# Designing a minibinder against a homing endonuclease LAGLIDADG domain

The target is a homing endonuclease LAGLIDADG domain-containing protein from Bacteria candidate phyla.

Target sequence: MPNTPTSDRNSIGHYLSGYADGEGSFLVSFSPRLKLLTSLEVRPSFSVSQNHDRAEVLYLFKEFLQCGTVRKNSSDRTFKYEVRSIKDLVGKVITHFKTYPLLSSKRKDFEVFKSVCRMVDRQDHLKKNMLKEIVELSYQMNGFGARRYTKEFILSSIR

Starting binder sequence: SYKELFQNFYKLDDAAKSDPELKAEVKKAAKVAKTGDEKKIEKAAKSAAKSGINKGGMKALSAILDFMVKLKKENEGHFEFSVDTLVDMVKALQ

A model of the two together, with the target as the first chain:
Amino acid sequence: MPNTPTSDRNSIGHYLSGYADGEGSFLVSFSPRLKLLTSLEVRPSFSVSQNHDRAEVLYLFKEFLQCGTVRKNSSDRTFKYEVRSIKDLVGKVITHFKTYPLLSSKRKDFEVFKSVCRMVDRQDHLKKNMLKEIVELSYQMNGFGARRYTKEFILSSIR
Amino acid sequence: SYKELFQNFYKLDDAAKSDPELKAEVKKAAKVAKTGDEKKIEKAAKSAAKSGINKGGMKALSAILDFMVKLKKENEGHFEFSVDTLVDMVKALQ
């Protein structure tokens, strides 16, 4: 996208945000890990999943954002664009949606996601009380999709 | 409570690091838990409670197994996590 005129780039930027309004997911996942200092791994991610015959937009996200990976899930023939690097989430994904805002209710999820990503980038998740706050904020997100673990289970895992 | 479950996991993990007999008991318990058979898990919990080997560690193991019977009924995901945790505790490269 570096060779695209500014007006065309802005059109693509808004298109991708509109696509993310429909098909994008901001997620903060937690996995208890007894070996970690706080016993809890925090995994923020931004993703877009599509069937393999609609995967072109995933490569557009990757090219436009200059980060992330596209992976095939051979079990269900879906493709997933995903950004998991905290540096890329803060520097590229969050920057994108600040420049090209979401217009749906997903914007509320984005604002919480942004706050959590900045806390993780500052290493706040390594402090027990801040980690608890990250969990509380994250469980307010995403009215869709079941979480694998209840909030109570995750909070109880924190050392 | 979940809090007690995790505290027992931490106690067991710490005790098992330096006690091969306890690791062997955790390995046996993990195999039983993996079956998902509540009666076998309850039996393993009772056996662990009576063991004289590493009293603190076996008490923690017994409490974990008893709680896992409840998890099997209440939340399969939390049960599966608990099985995986026991398995991971005895892996050499974890």

Nothing here rests on binding measurements; every structure and every outcome is a prediction.

## G77D

What does the binder mutation G77D do in helix 5?

It is predicted to stabilize the complex, and this variant becomes the reference, the design that later mutations are made on and compared with. The glycine only grazes target Y149, whereas aspartate rests against R148 in the same target loop. A negative side chain probably suits that positive neighbor.

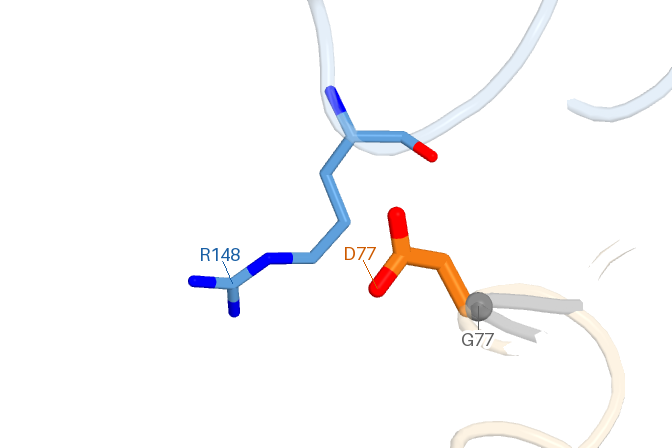
G77D beside target R148, with the old side chain in gray, the new one in orange and target residues in blue, as in all close-ups. Only one of the repeated predictions is pictured each time, with dashes for its possible hydrogen bonds; only those that persist from model to model count as bonds in the text.

## D77L

How does leucine compare at the same position?

D77L scores below the reference, so the aspartate stays. Leucine also lies against target R148, which suggests that touching the arginine is not enough and that charge or polarity matters.

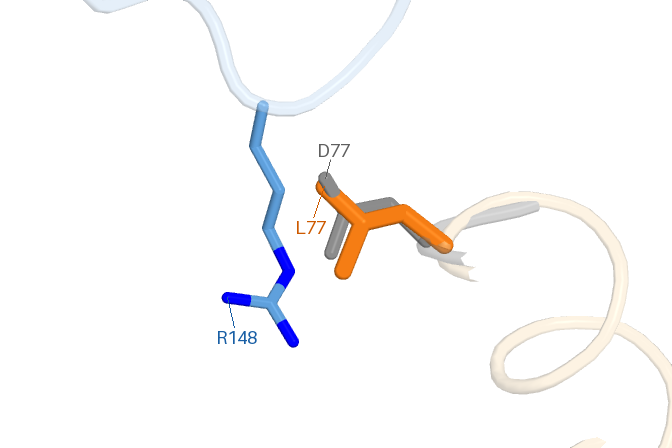
D77L with target R148.

## A49E

What happens with A49E, in the binder's helix 3?

The prediction is essentially unchanged, and the mutation is not kept. Neither alanine nor glutamate makes lasting contact with the target, so the added charge has no evident partner there.

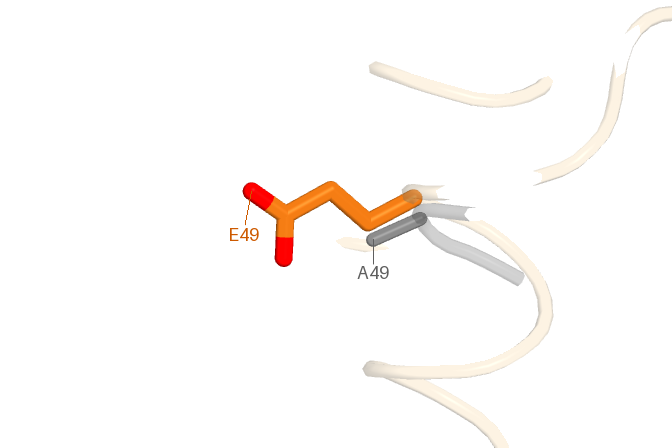
A49E, with no target residue near enough to draw.

## H78W

How does the binder respond to H78W in helix 5?

The variant comes out far behind in the prediction and is dropped. The histidine nestles against target Y149, T150 and F153 and hydrogen-bonds to the T150 backbone. With tryptophan, the binder cannot be placed reliably. The larger ring may be unable to reproduce that fit and its hydrogen bond.

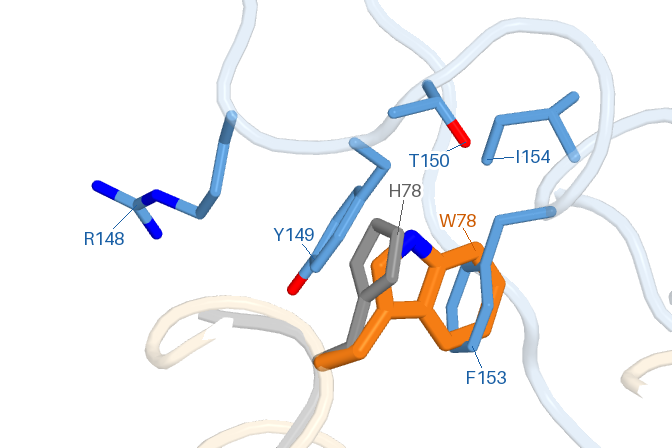
H78W, laid onto the earlier design's pose, with target R148, Y149, T150, F153 and I154.

## Y10F/D37K

What comes of pairing Y10F in helix 1 with D37K in a binder loop?

Together they score far below the reference, and neither is kept. Binder Y10 lies against target L34, S39 and R159, with hydrogen bonds to S39 and the S157 backbone, while D37 has no regular target partner. Phenylalanine lacks the tyrosine hydroxyl, but the variant's placement is uncertain and the loss cannot be assigned to either mutation.

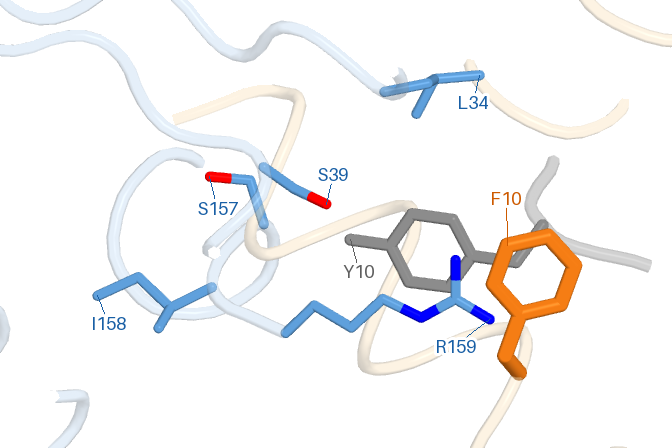
Y10F, laid onto the earlier design's pose, with target L34, S39, S157, I158 and R159.

## F6L

What is the effect of F6L in helix 1?

It is predicted to destabilize the complex greatly, so phenylalanine stays. Binder F6 sits among target P32, F153, S156 and S157. Leucine is also hydrophobic but differently shaped, and may fit this patch poorly, although no dependable model of the complex emerges to show how.

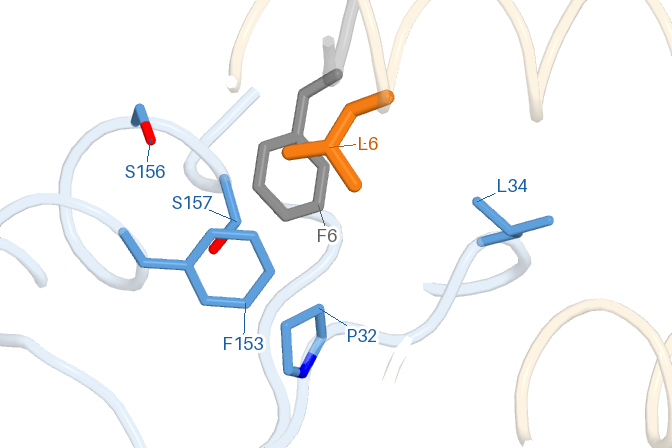
F6L with target P32, L34, F153, S156 and S157.

## K17V

And K17V, farther along helix 1?

This variant scores far below the reference and is discarded. The lysine only brushes target K35, and the valine variant settles into no clear binding position. The contacts do not explain so large a loss, though valine's weaker preference for helices could contribute.

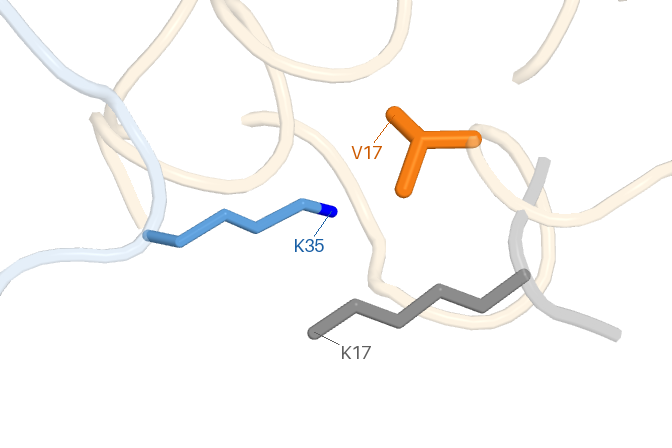
K17V, laid onto the earlier design's pose, with target K35.

## F6R/M89F

How does the binder fare with F6R in helix 1 and M89F in helix 5?

The pair falls far behind in the prediction and is not carried forward. Arginine brings a charge to the position facing target P32 and F153, while phenylalanine replaces a methionine that just reaches target L34. The resulting arrangement is uncertain, and either mutation could be responsible.

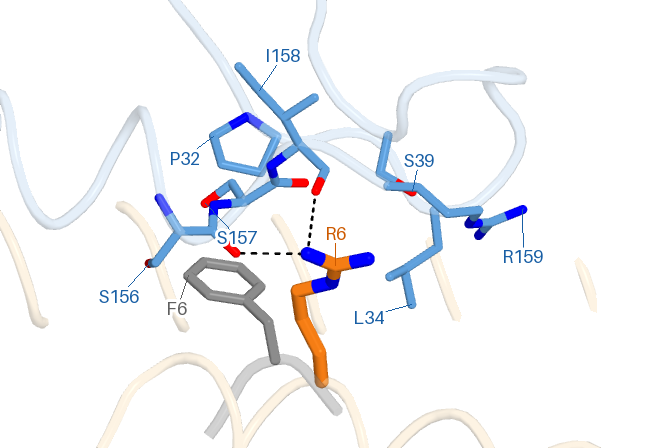
F6R with target P32, L34, S39, S156, S157, I158 and R159.

## Q7K/Y10F

What if Y10F is combined with Q7K, also in helix 1?

The variant scores about level with the reference, which stays as it is. Binder position 7 has no lasting target contact as glutamine or lysine. F10 still lies against target L34, S39 and R159 but loses the tyrosine's hydrogen bonds. Those bonds therefore seem dispensable here, and their loss alone is unlikely to explain Y10F/D37K.

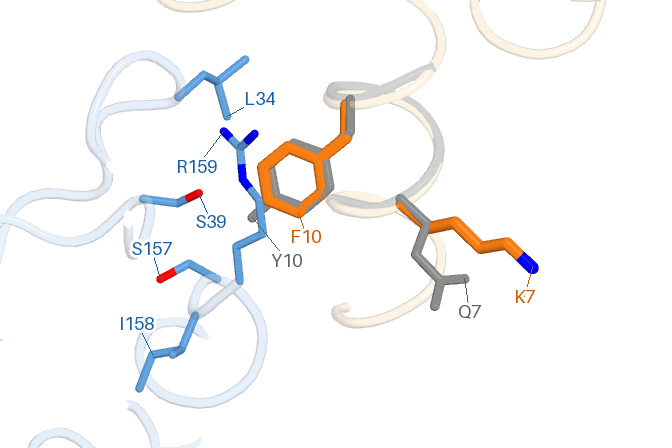
Q7K/Y10F with target L34, S39, S157, I158 and R159.

## F6I/D77R

What do F6I and D77R do together?

They are predicted to destabilize the complex severely, leaving no trustworthy binding arrangement, and both are dropped. Isoleucine replaces the ring beside target F153, and arginine puts a positive charge where aspartate faced target R148. Poor fit and repulsion are both plausible, but this pair cannot separate them.

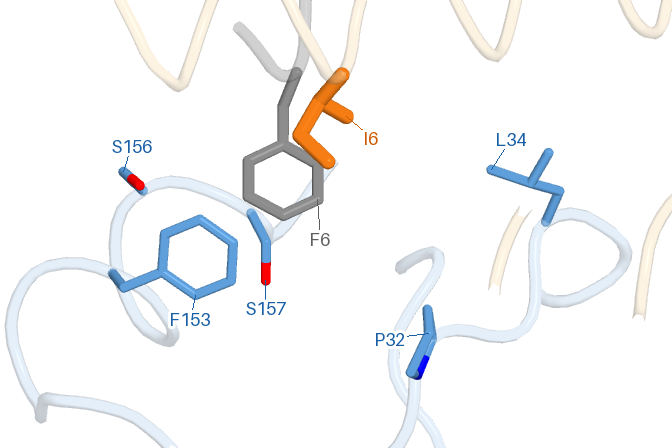
F6I with target P32, L34, F153, S156 and S157.

## H78F

How does phenylalanine do in place of binder H78?

H78F scores far below the reference, and histidine remains. The new ring still meets target Y149 and F153, but the contact with T150 and the hydrogen bond to its backbone disappear. A new salt bridge between binder D14 and target R159 does not make up the difference. Taken with H78W, this suggests that the site needs histidine's compact, polar ring.

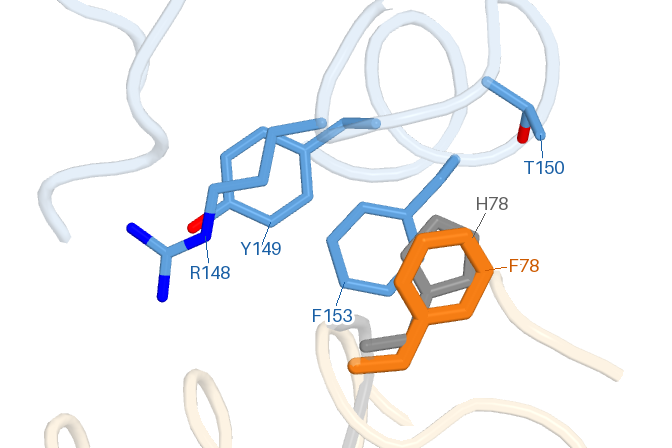
H78F with target R148, Y149, T150 and F153.

## Y10T

What happens when binder Y10 shrinks to threonine?

Y10T makes little difference to the prediction and is not adopted. Threonine only skims target L34 and R159 and keeps none of the hydrogen bonds. Despite its extensive contacts, the tyrosine apparently contributes less than the model's structure would suggest.

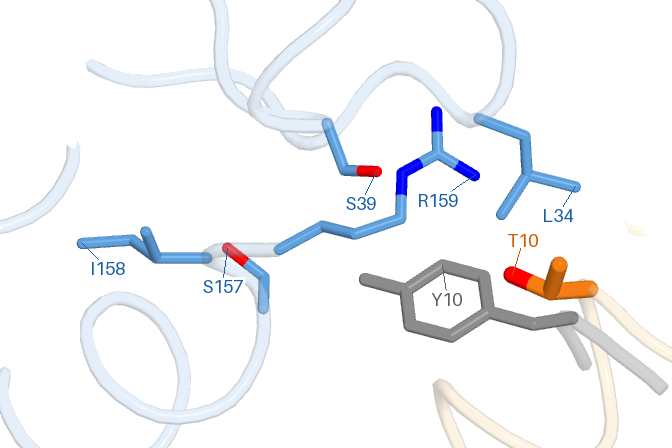
Y10T with target L34, S39, S157, I158 and R159.

## D13Y/D37K

What results from D13Y in helix 1 together with the loop mutation D37K?

The pair comes out ahead in the prediction and becomes the new reference, retaining G77D. Binder position 13 trades a salt bridge with target K35 for contact with L34, a hydrophobic side chain that suits an aromatic ring. Position 37 still has no steady contact with the target.

The interface also shifts. Binder D14 gains a salt bridge with target R159, D77 reaches target Y149 and F81 reaches target S31. Meanwhile binder F6 leaves target P32, and binder F9 and T85 leave L34. The tyrosine is the more obvious contributor, but neither mutation is tested alone.

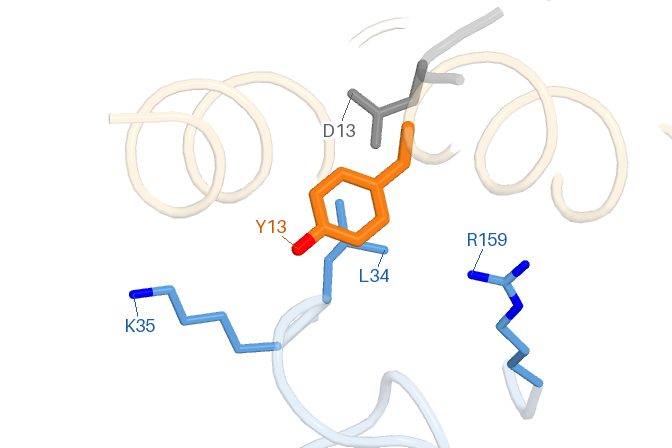
D13Y with target L34, K35 and R159.

## Y2E/F6Y

How does helix 1 respond to Y2E/F6Y?

This variant scores far below the new reference and is set aside. Binder Y2 rests on target E152 and F153, whereas glutamate loses both contacts, perhaps repelled by E152. Y6 keeps the contact with F153 but gives up S156 and S157, and binder F81 also loses S157. The hold on the target helix appears to loosen, though each mutation's share is unknown.

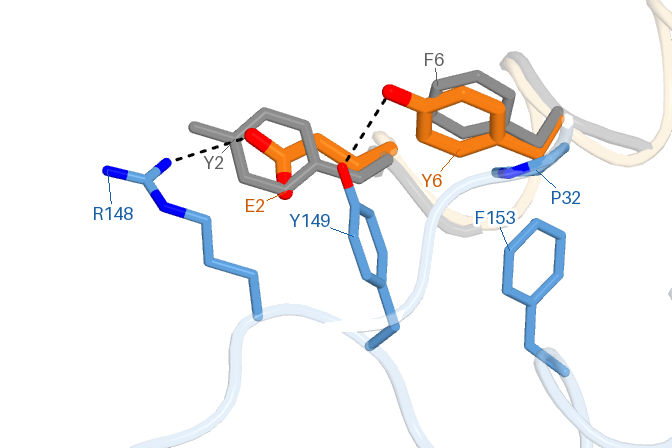
Y2E/F6Y, with the old binder laid onto the new pose, beside target P32, R148, Y149 and F153.

## L5K/F6A

What about L5K/F6A, in the same helix?

The prediction stays about the same, and the reference is retained. Lysine loses the leucine's faint contact with target F153, and alanine only grazes S156, while binder D88 gains contact with target P32. The contacts do not readily explain why losing the F6 ring is tolerated here. The accompanying mutation or the changed reference may matter, but phenylalanine is evidently not always required.

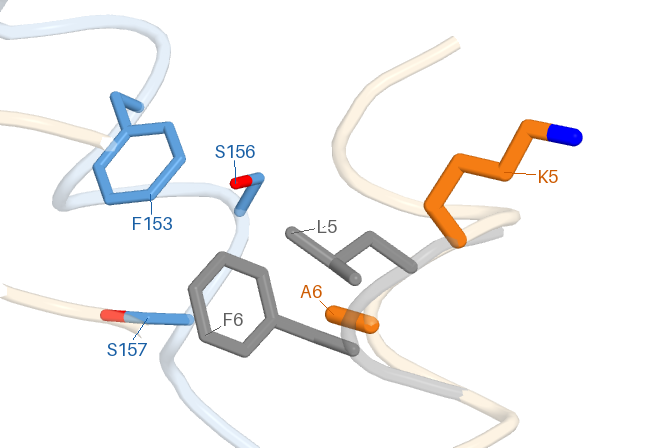
L5K/F6A with target F153, S156 and S157.

## D84L

What does D84L change in helix 5?

It scores roughly even with the reference and is not kept. Both side chains lie against target P32, and making that contact more hydrophobic brings no clear predicted benefit.

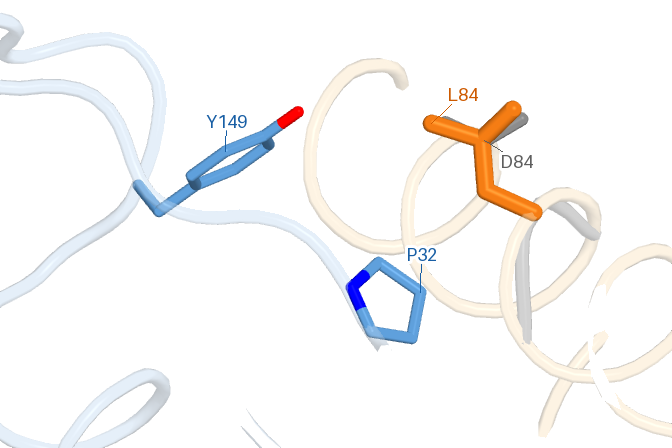
D84L with target P32 and Y149.

## Y10N/H78F

How do Y10N and H78F fare in combination?

They come out far behind in the prediction, with no reliable placement of the binder, and are dropped. In the reference, Y10 hydrogen-bonds to the backbone of target S157 and R159, and H78 to that of T150. H78F was very costly alone in the earlier reference and could account for this loss, so little can be concluded about asparagine.

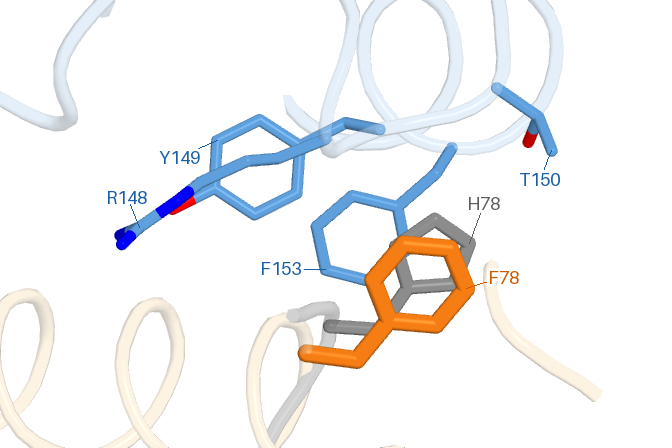
H78F with target R148, Y149, T150 and F153.

## The resulting design and what the target favors

The best design carries D13Y/D37K/G77D. It scores far above the starting binder, and its interface is predicted with confidence.

Final binder sequence: SYKELFQNFYKLYDAAKSDPELKAEVKKAAKVAKTGKEKKIEKAAKSAAKSGINKGGMKALSAILDFMVKLKKENEDHFEFSVDTLVDMVKALQ

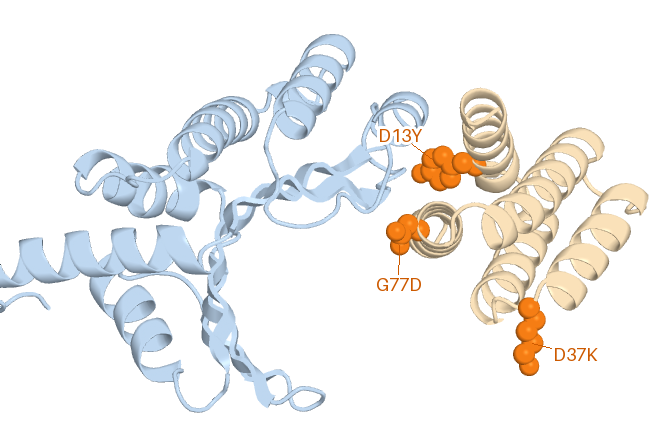
The whole final complex, with the target in pale blue, the binder in pale orange and side chains that differ from the start as orange spheres.

The predictions favor a binder whose helices 1 and 5 cover target F153, the R148–T150 loop and the stretch from P32 to K35. The clearest preferences lie in helix 5: aspartate at 77, which forms a salt bridge with target R148 in the final model, and histidine at 78, which hydrogen-bonds to the T150 backbone. Binder F81 sits among target P32, L40, Y149, F153 and I154 and looks central, although it is never mutated.

In helix 1, the predictions support aromatic Y2 and F6 against the target helix, and Y13 against target L34 in combination with K37. Binder D14 offers a negative charge to target R159. Position 10 tolerates threonine, or phenylalanine alongside Q7K, and positions 49 and 84 are indifferent to the mutations tried.

The predictions argue against leucine at 77, tryptophan or phenylalanine at 78, and valine at 17. They also call for caution at position 6, where leucine alone and every paired replacement except L5K/F6A score far below their reference.